The binder covers a largely helical face of the target, where greasy side chains sit among acidic residues and histidines. The target is a putative transcriptional regulator from Prolixibacteraceae; the binder is an 88-residue minibinder. Every structure and binding effect described here comes from computation, and none has been measured at the bench.

Target sequence: MKTVTHEEVLDRIIGEQGTTERIAFESELKADILAHQFKELRKRKNLTQEQLAEKTGIKKGQISRIENGKYNLTLATISKIATALGAKVNFELQPVLDN

Starting binder: MISPKEEFLLIFAMKLKKEKKNKENGLSEETKEKFKEDLKLIKEAYGPDAKDIIKEILKLLKKKISEKELKEIIDEFDDEVYEEIENQ

Backbone model:
């Protein structure tokens, strides 16, 4: 039986929630996760980066940079790529829980 | 949605990127101790599932750090886990 939750593991590995360090790390991590998901979905659809570029109107070089996590993603760019890959993206704000 | 394995791989890749590393000896002692603690925590938290997660993290580390540094990080893990990493 495990005694530590996934969230507790993250708190210990990357920092406590709410701290400046955790927020900065988590922001970069989420961008890397999204870039990874785009790359994996593209591969599953058997699309080259050039073909995805054609479907999205985004230059191939920028597709490569996006998949390697070397940029800030805008919501417009995320939506274009997700749509081209047949994926749906939802953004929701979640209040921080307090006592 | 991302699996815990994929998430931890990205986390460790980021930690390596953020380490201001020298190509010859890479990691500070503080970072090596942190990685050791992180892997122990993952092992405790995920039970049987931890083996696959840890194996993939160690494959990432093997590509990025020296064999000496890797051995220091995994010195508490049993020989079976280490042997699996060497064989695939």
């Amino acid at each position: 039986m495990k005694t530590v939750t996934h969230e507790e593991v993250l708190d210990r590995i990357i920092g406590e929630q709410g701290t400046t360090e955790r927020i900065a790390f988590e922001s970069e991590l989420k961008a890397d996760i999204l870039a990874h998901q785009f790359k994996e979905l593209r591969k599953r659809k058997n699309l080259t980066q050039e073909q995805l570029a054609e479907k999205t109107g985004i230059k191939k070089g920028q597709i490569s940079r996006i998949e390697n996590g070397k940029y800030n993603l805008t919501l417009a760019t995320i939506s274009k790529i997700a749509t081209a890959l047949g994926a749906k993206v939802n953004f929701e704000l979640q209040p921080v829980l307090d006592n | 949605m991302i699996s815990p394995k994929e998430e931890f791989l990205l986390i460790f890749a980021m930690k390596l990127k953020k380490e201001k590393k020298n190509k010859e000896n890479g990691l500070s002692e503080e970072t090596k101790e942190k990685f050791k603690e992180d892997l122990k925590l993952i092992k405790e938290a995920y039970g049987p599932d931890a083996k696959d997660i840890i194996k993939e993290i160690l494959k990432l580390l093997k590509k990025k750090i020296s064999e000496k540094e890797l051995k220091e990080i995994i010195d508490e893990f049993d020989d079976e886990v280490y042997e699996e990493i060497e064989n695939q």

On the target, Val4, His6, Val9, Leu10, Arg12 and Ile13 form one side of the site. Phe25, Glu28, Leu29, Asp32, Ile33 and His36 form the other. The binder's helix 1 runs across both, with Phe8, Leu10, Ile11 and Met14 against the greasy parts and Lys17 and Lys18 paired with acids. Its helix 2 adds Lys34, Asp38, Leu41, Ile42 and Tyr46 on the first side. Each variant below is built from the best design so far and replaces it only if predicted to bind better.

## Variant 1: I2L, E7K, D38L, L41A

Annotation for I2L, E7K, D38L and L41A together: predicted strongly affinity-reducing. The starting design stays the best so far. In it, the binder's Ile2 rests against target Ile33, Glu7 hydrogen-bonds to His6 and touches Leu10, Asp38 lies against Ile13, and Leu41 covers Val9 and Arg12. The model finds no trustworthy placement for the variant, so its new contacts can't be read. One plausible factor is Ala41, which is too small to cover what Leu41 covers.

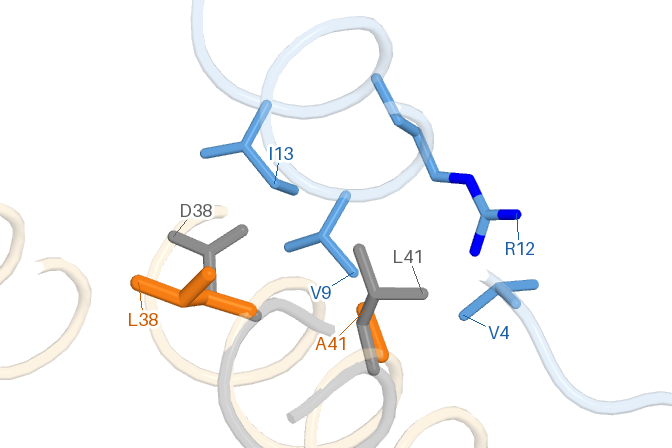
Close-up of L41A and D38L near target residues Val4, Val9, Arg12 and Ile13, with the old side chain gray, the new one orange and the target blue. Each close-up shows one of several predicted models, with close polar atoms joined by dashes; the text counts only contacts that most of the models share.

## Variant 2: E7W, K34R, Y46E

With E7W, K34R and Y46E, the variant's predicted affinity probably sinks far below the best design so far, which is kept. Before the swaps, the binder's Glu7 and Tyr46 both hydrogen-bond to target His6, and Lys34 hydrogen-bonds to the backbone of Arg12. Afterwards the modelled complex is too uncertain to interpret. Trp7 has no acid to offer His6, which may contribute, but the three swaps can't be separated.

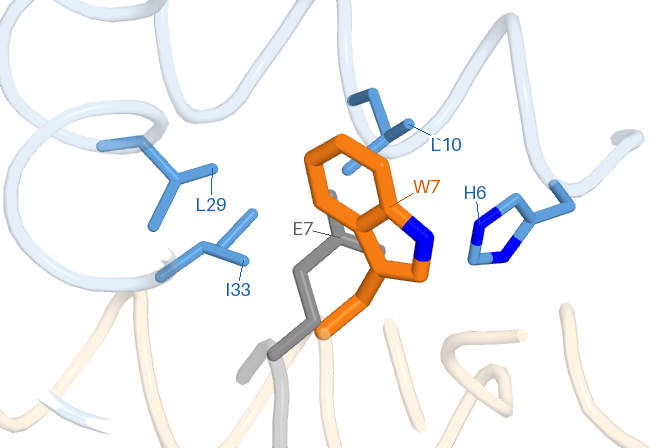
Close-up of E7W near target residues His6, Leu10, Leu29 and Ile33.

## Variant 3: K18G, E44H, A45G

Here's the takeaway for K18G, E44H and A45G: predicted binding deteriorates, and the best design so far stands. The binder's Lys18 lies along target Phe25 and forms a salt bridge with Glu28; Gly18 does neither. Position 44 has no lasting contact before or after. Ala45 grazes Val4 and Val9, while Gly45 grazes only Val4. Tyr46 gains contact with Val9, evidently not enough to compensate. The likeliest loss is Lys18's positive charge beside Glu28.

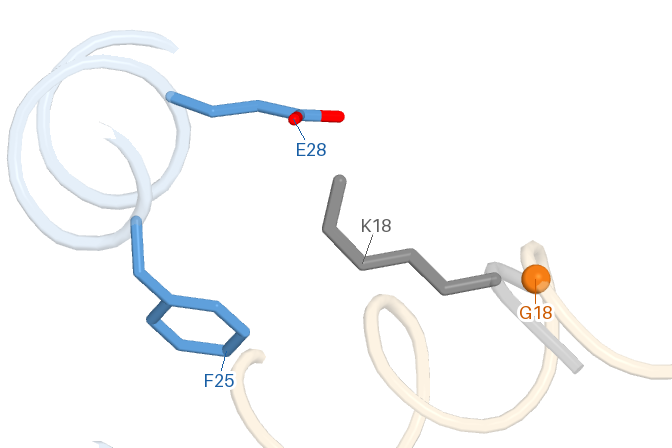
Close-up of K18G near target residues Phe25 and Glu28.

## Variant 4: P4Q, E7Q, Y46D

Carrying P4Q, E7Q and Y46D, the binder is predicted to bind worse than the best design so far, which remains in place. Gln4 settles against target His6, which Pro4 only grazes. Gln7 keeps Glu7's hydrogen bond to His6 and its contact with Leu10. Asp46, however, loses Tyr46's hydrogen bond to His6. Elsewhere, Lys18 comes away from Phe25 and Leu41 from Val9. The shorter Asp46 probably can't replace Tyr46's reach, though the swaps are not tested apart.

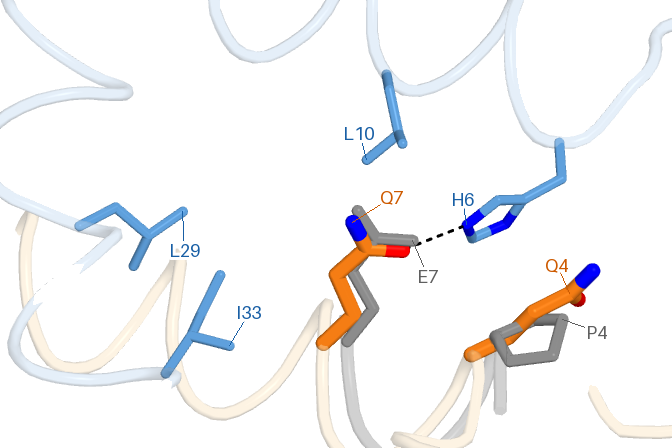
Close-up of E7Q and P4Q near target residues His6, Leu10, Leu29 and Ile33.

## Variant 5: M14V, K17R, L41F, E76G

Annotation for M14V, K17R, L41F and E76G: predicted affinity-enhancing. This variant becomes the best design so far. Val14 keeps Met14's contacts with target Phe25, Glu28 and Leu29 but lets go of Asp32. Arg17 preserves Lys17's salt bridges with Glu28 and Asp32. Phe41 still covers Val9 and Arg12 and now reaches Val4, while Tyr46 gains contact with Val9. Position 76 touches nothing steadily in either form. Phe41's larger greasy surface may help, but no variant isolates it.

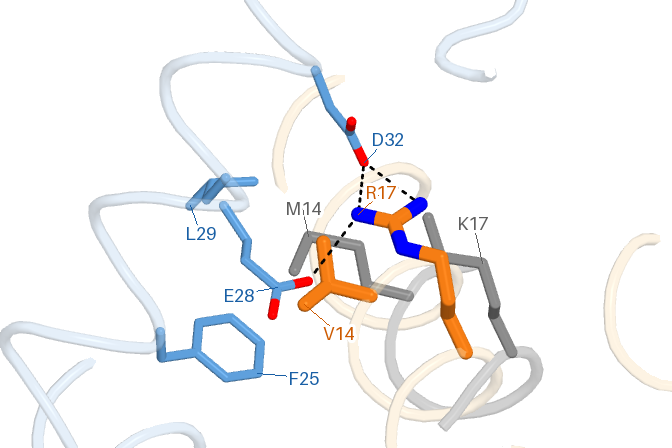
Close-up of M14V and K17R near target residues Phe25, Glu28, Leu29 and Asp32.

## Variant 6: E6L, E7D, L10I, F41W

The variant with E6L, E7D, L10I and F41W probably sinks far below the best design so far in predicted affinity, and is dropped. The binder's Glu6 hydrogen-bonds to target His36, Glu7 does the same with His6, Leu10 touches Asp32, Ile33 and His36, and Phe41 covers Val4, Val9 and Arg12. No reliable pose emerges after the swaps. Leu6 can't hydrogen-bond to His36 through its side chain, one possible cause among four changes.

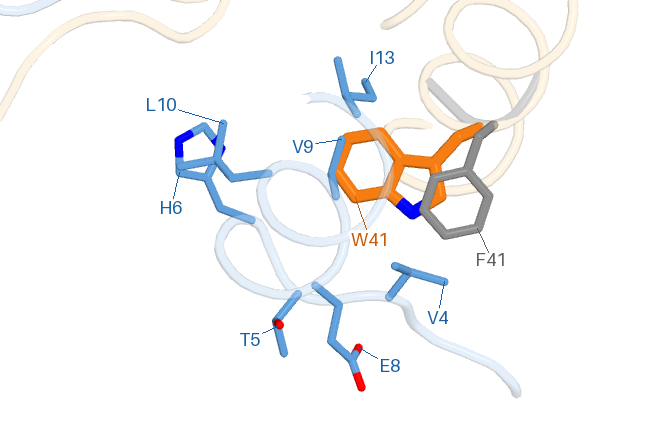
Close-up of F41W, laid onto the earlier design's pose, near target residues Val4, Thr5, His6, Glu8, Val9, Leu10 and Ile13.

## Variant 7: F8W, F41Y, Y46M

Here's the takeaway for F8W, F41Y and Y46M: binding is predicted to deteriorate, so the best design so far is unchanged. Trp8 keeps Phe8's contacts with target Val9, Leu10 and Ile13 but leaves His6. Tyr41 gives up Val4 and picks up Ile13. Met46 holds nothing steadily, where Tyr46 had hydrogen-bonded to His6 and touched Val9. Lys34 also loses its hydrogen bond to Arg12's backbone. Met46 has no hydroxyl to offer His6, a likely part of the cost.

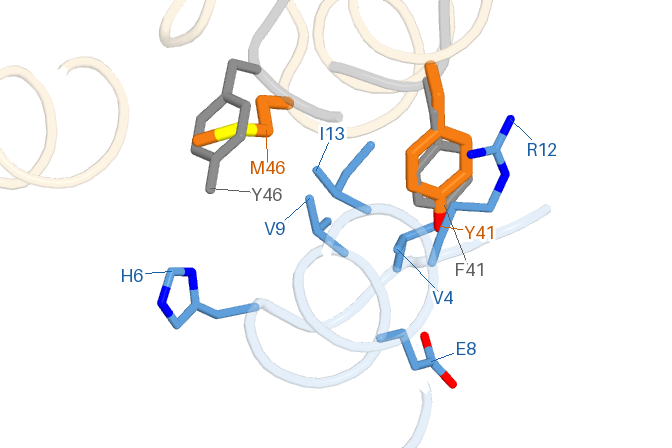
Close-up of F41Y and Y46M near target residues Val4, His6, Glu8, Val9, Arg12 and Ile13.

## Variant 8: E6N, E7M, F8E, K18L

Carrying E6N, E7M, F8E and K18L, the binder is predicted to bind far worse than the best design so far, which stays. The whole pose shifts. Asn6 trades target His36 for His6, and Met7, Glu8 and Leu18 make no steady contact. The binder's Leu9 now meets Leu10 and Leu29, and its Leu10 meets Val9 but leaves Asp32 and Ile33. Ile2 also leaves Ile33. Putting a charged Glu8 where Phe8 met greasy residues probably hurts.

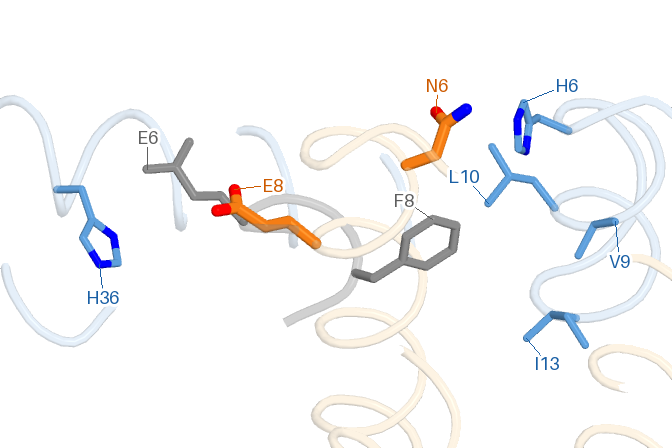
Close-up of F8E and E6N near target residues His6, Val9, Leu10, Ile13 and His36.

## Variant 9: E7L, I11P, K18H

Annotation for E7L, I11P and K18H: predicted strongly affinity-reducing. The best design so far carries on. There, the binder's Glu7 hydrogen-bonds to target His6, Ile11 fits against Phe25 and Leu29, and Lys18 touches Phe25 and pairs with Glu28. The model can't place the variant with confidence. Proline tends to break helices, and position 11 lies within helix 1, so I11P is a reasonable suspect, though not an isolated one.

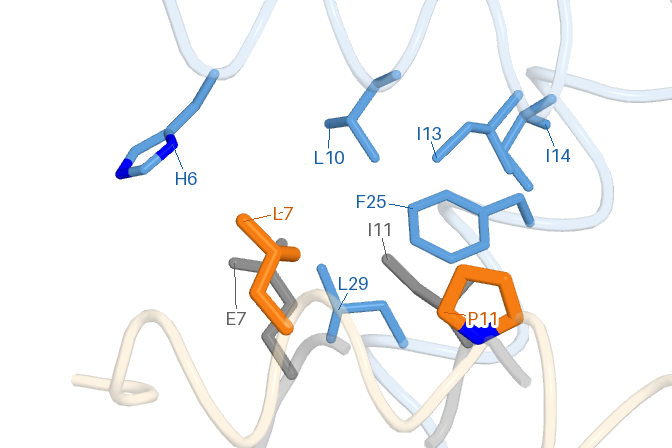
Close-up of I11P and E7L near target residues His6, Leu10, Ile13, Ile14, Phe25 and Leu29.

## Variant 10: L10E, R17L, K34G

With L10E, R17L and K34G, predicted affinity probably falls far below that of the best design so far, which is retained. Glu10 still touches target Ile33 and His36 and gains a hydrogen bond to His36, but it sits close to Asp32. Leu17 loses both salt bridges, to Glu28 and Asp32, and merely grazes Gly69. Gly34 loses the hydrogen bond to Arg12's backbone. Val14 gains Asp32, while Glu6 loses its hydrogen bond to His36. Less favorable charge pairing around Asp32 is the likely theme.

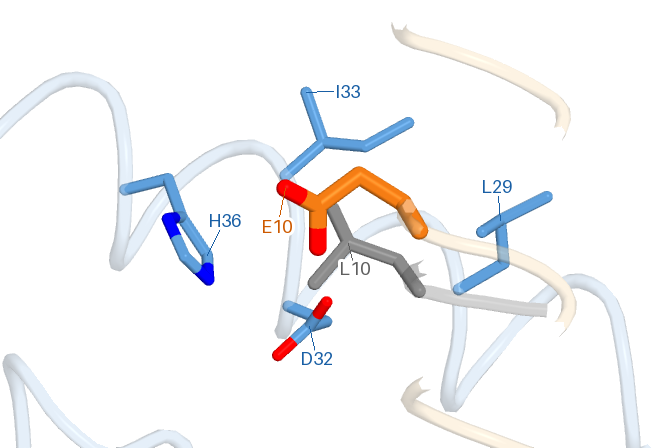
Close-up of L10E near target residues Leu29, Asp32, Ile33 and His36.

## Variant 11: M1S, P4I, K21R

Here's the takeaway for M1S, P4I and K21R: predicted binding improves, and this variant becomes the best design so far. None of the three original residues holds the target steadily. Ser1 now grazes target Gln37, Ile4 lies against His6, and Arg21 forms a salt bridge with Glu28. The added charge pair plausibly helps, but the gain belongs to the three swaps jointly.

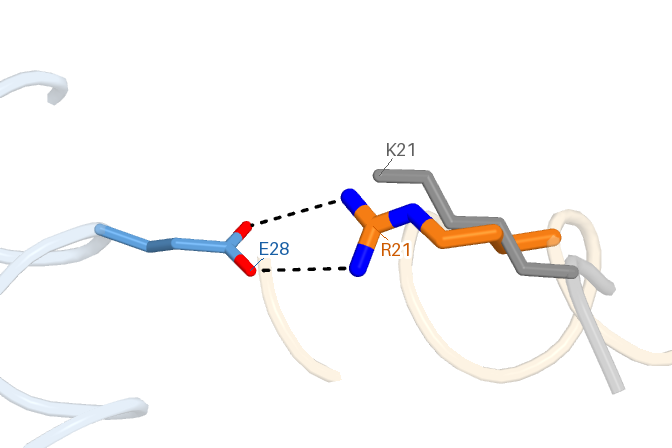
Close-up of K21R near target residue Glu28.

## Variant 12: I4L, K15E, K18F, D38I

Carrying I4L, K15E, K18F and D38I, the binder is predicted to bind far worse than the best design so far, which is kept. Leu4 leaves target His6 and only skims Val4. Glu15 loses Lys15's hydrogen bond to Ile13's backbone and has just glancing contact with Ile14 and Phe25. Phe18 touches Ala24, Phe25 and Glu28 but can't form the salt bridge. Ile38 adds Val9 to Ile13. Several neighbors also rearrange, with Phe8 leaving His6 and Leu10. Losing two positive charges near Glu28 probably matters more than the extra greasy contact.

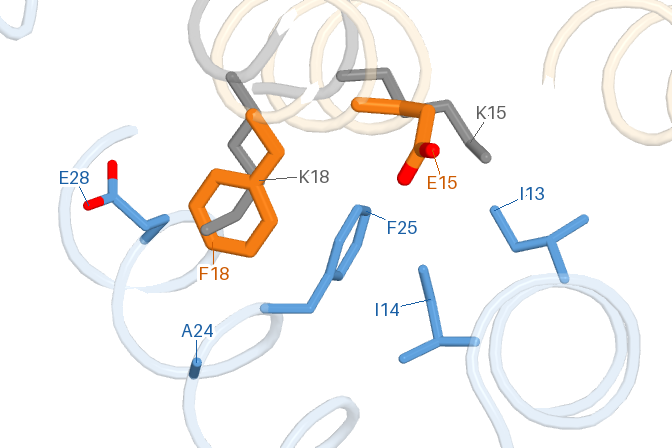
Close-up of K18F and K15E near target residues Ile13, Ile14, Ala24, Phe25 and Glu28.

## Variant 13: L10A, K15E, D38E, A45S

Annotation for L10A, K15E, D38E and A45S: predicted strongly affinity-reducing, leaving the best design so far in place. Its Leu10 spans target Asp32, Ile33 and His36; Lys15 hydrogen-bonds to Ile13's backbone and lies against Ile13 and Phe25; Asp38 touches Ile13; and Ala45 touches Val4. The variant's pose is too unsure to compare. Ala10 offers much less greasy surface than Leu10, which may be part of the problem.

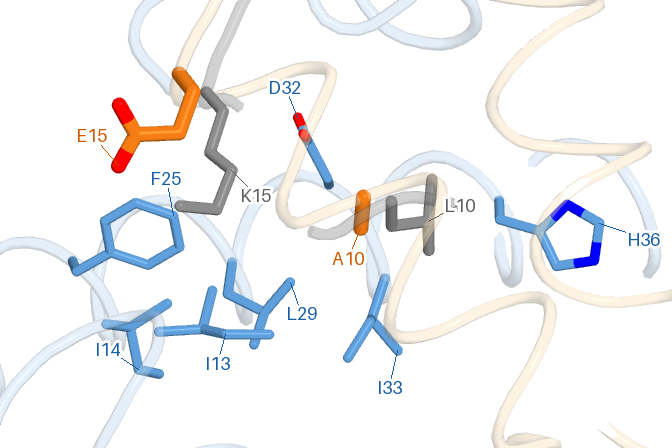
Close-up of L10A and K15E near target residues Ile13, Ile14, Phe25, Leu29, Asp32, Ile33 and His36.

## Variant 14: I2L, I11L, V14I

The variant with I2L, I11L and V14I probably sinks far below the best design so far in predicted affinity, and is set aside. Leu2 keeps target Ile33, and Ile14 keeps Phe25, Glu28 and Leu29. Leu11 holds Phe25 but exchanges Leu29 for Ile14. Nearby, the binder's Leu10 gains Leu29, Phe8 loses Leu10, and Lys18 loses Phe25. These modest shifts don't explain so large a drop.

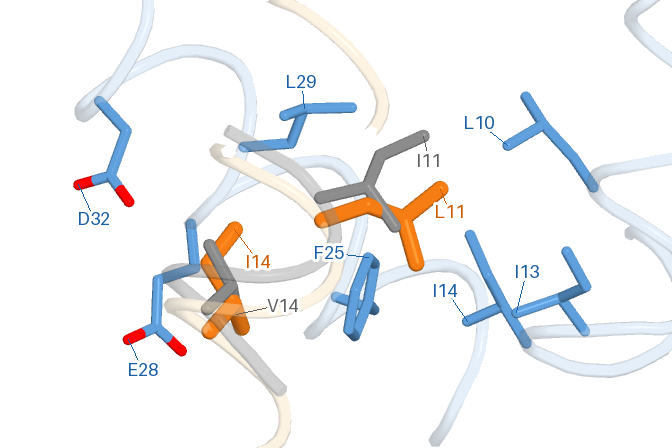
Close-up of V14I and I11L near target residues Leu10, Ile13, Ile14, Phe25, Glu28, Leu29 and Asp32.

## Variant 15: E7Q, V14Y, A45I

Here's the takeaway for E7Q, V14Y and A45I: predicted binding deteriorates sharply, and the best design so far holds. Gln7 keeps the hydrogen bond to target His6, and Ile45 keeps Val4. Tyr14 retains Phe25 and Glu28 but swaps Leu29 for Ala24. Phe8 and Phe41 both gain Ile13, and Ile11 gains Leu10. Against that, Ile2 loses Ile33, Glu6 loses its hydrogen bond to His36, and Phe8 loses Leu10. Tyr14 is much bulkier than Val14 and may disturb the fit.

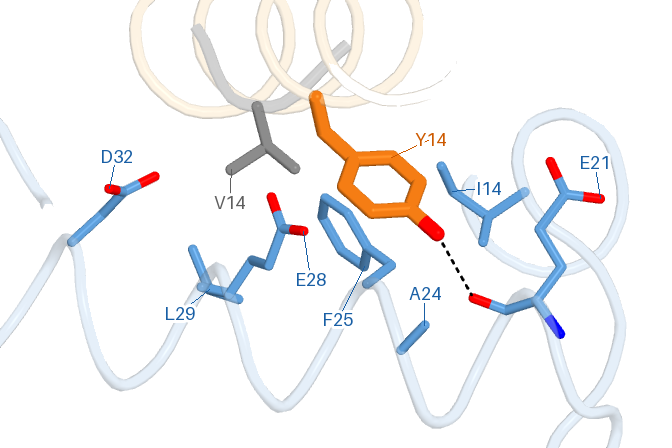
Close-up of V14Y near target residues Ile14, Glu21, Ala24, Phe25, Glu28, Leu29 and Asp32.

## Variant 16: K15R, R21M, K34S, I42N

Carrying K15R, R21M, K34S and I42N, the binder is predicted to bind far worse than the best design so far, which is not replaced. In that design, Lys15 and Lys34 hydrogen-bond to the backbones of target Ile13 and Arg12, Arg21 pairs with Glu28, and Ile42 rests against Ile13. The variant yields no dependable pose. Met21 can't form a salt bridge, and that may account for some of the loss.

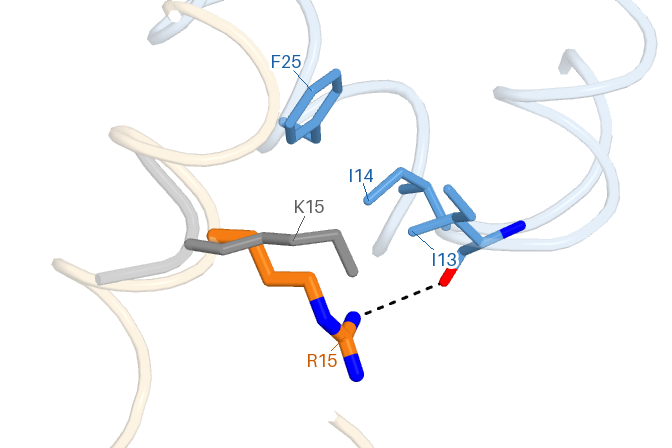
Close-up of K15R near target residues Ile13, Ile14 and Phe25.

## The best design overall

Variant 11 is the overall best, predicted to bind better than the starting design. It carries M1S, P4I, M14V, K17R, K21R, L41F and E76G.

Final binder: SISIKEEFLLIFAVKLRKEKRNKENGLSEETKEKFKEDLKFIKEAYGPDAKDIIKEILKLLKKKISEKELKEIIDGFDDEVYEEIENQ

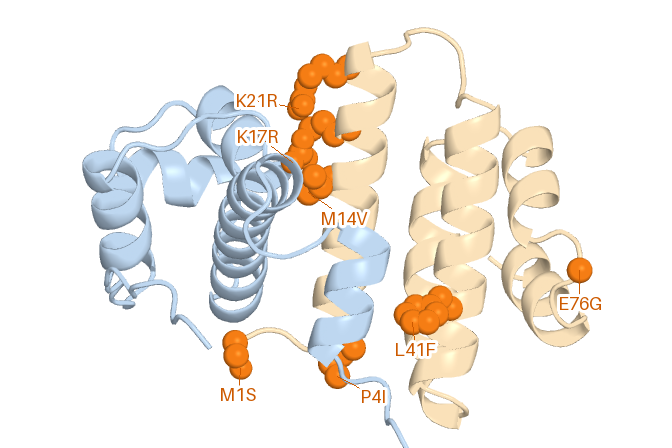
The whole final complex, with the target pale blue, the binder pale orange and the side chains that differ from the start shown as orange spheres.

## What this target wants from a binder

The predictions favor a greasy strip along helix 1: Phe8 over target His6, Val9 and Leu10; Leu10 by Ile33 and His36; and Ile11 and a compact Val14 against Phe25 and Leu29. On helix 2, Phe41 suits Val4, Val9 and Arg12, with Ile42 against Ile13.

Around that strip, the predictions favor positive charge facing the target's acids: Arg17 toward Glu28 and Asp32, Lys18 and Arg21 toward Glu28. Lys15 and Lys34 are best left as lysines, since each hydrogen-bonds to the target's backbone and every variant that changes either one falls. Glu6 and Tyr46 serve His36 and His6. Glu7 also serves His6, but Gln7 keeps that bond in two losing variants, so the bond alone doesn't secure a good result.

The predictions advise against acids near Asp32 or in the greasy strip, proline within helix 1, and the loss of Lys18 or Tyr46. Even conservative greasy swaps at positions 2, 11 and 14 can coincide with a large drop. All of these lessons rest on swaps made in groups, so the share owed to any single residue remains uncertain.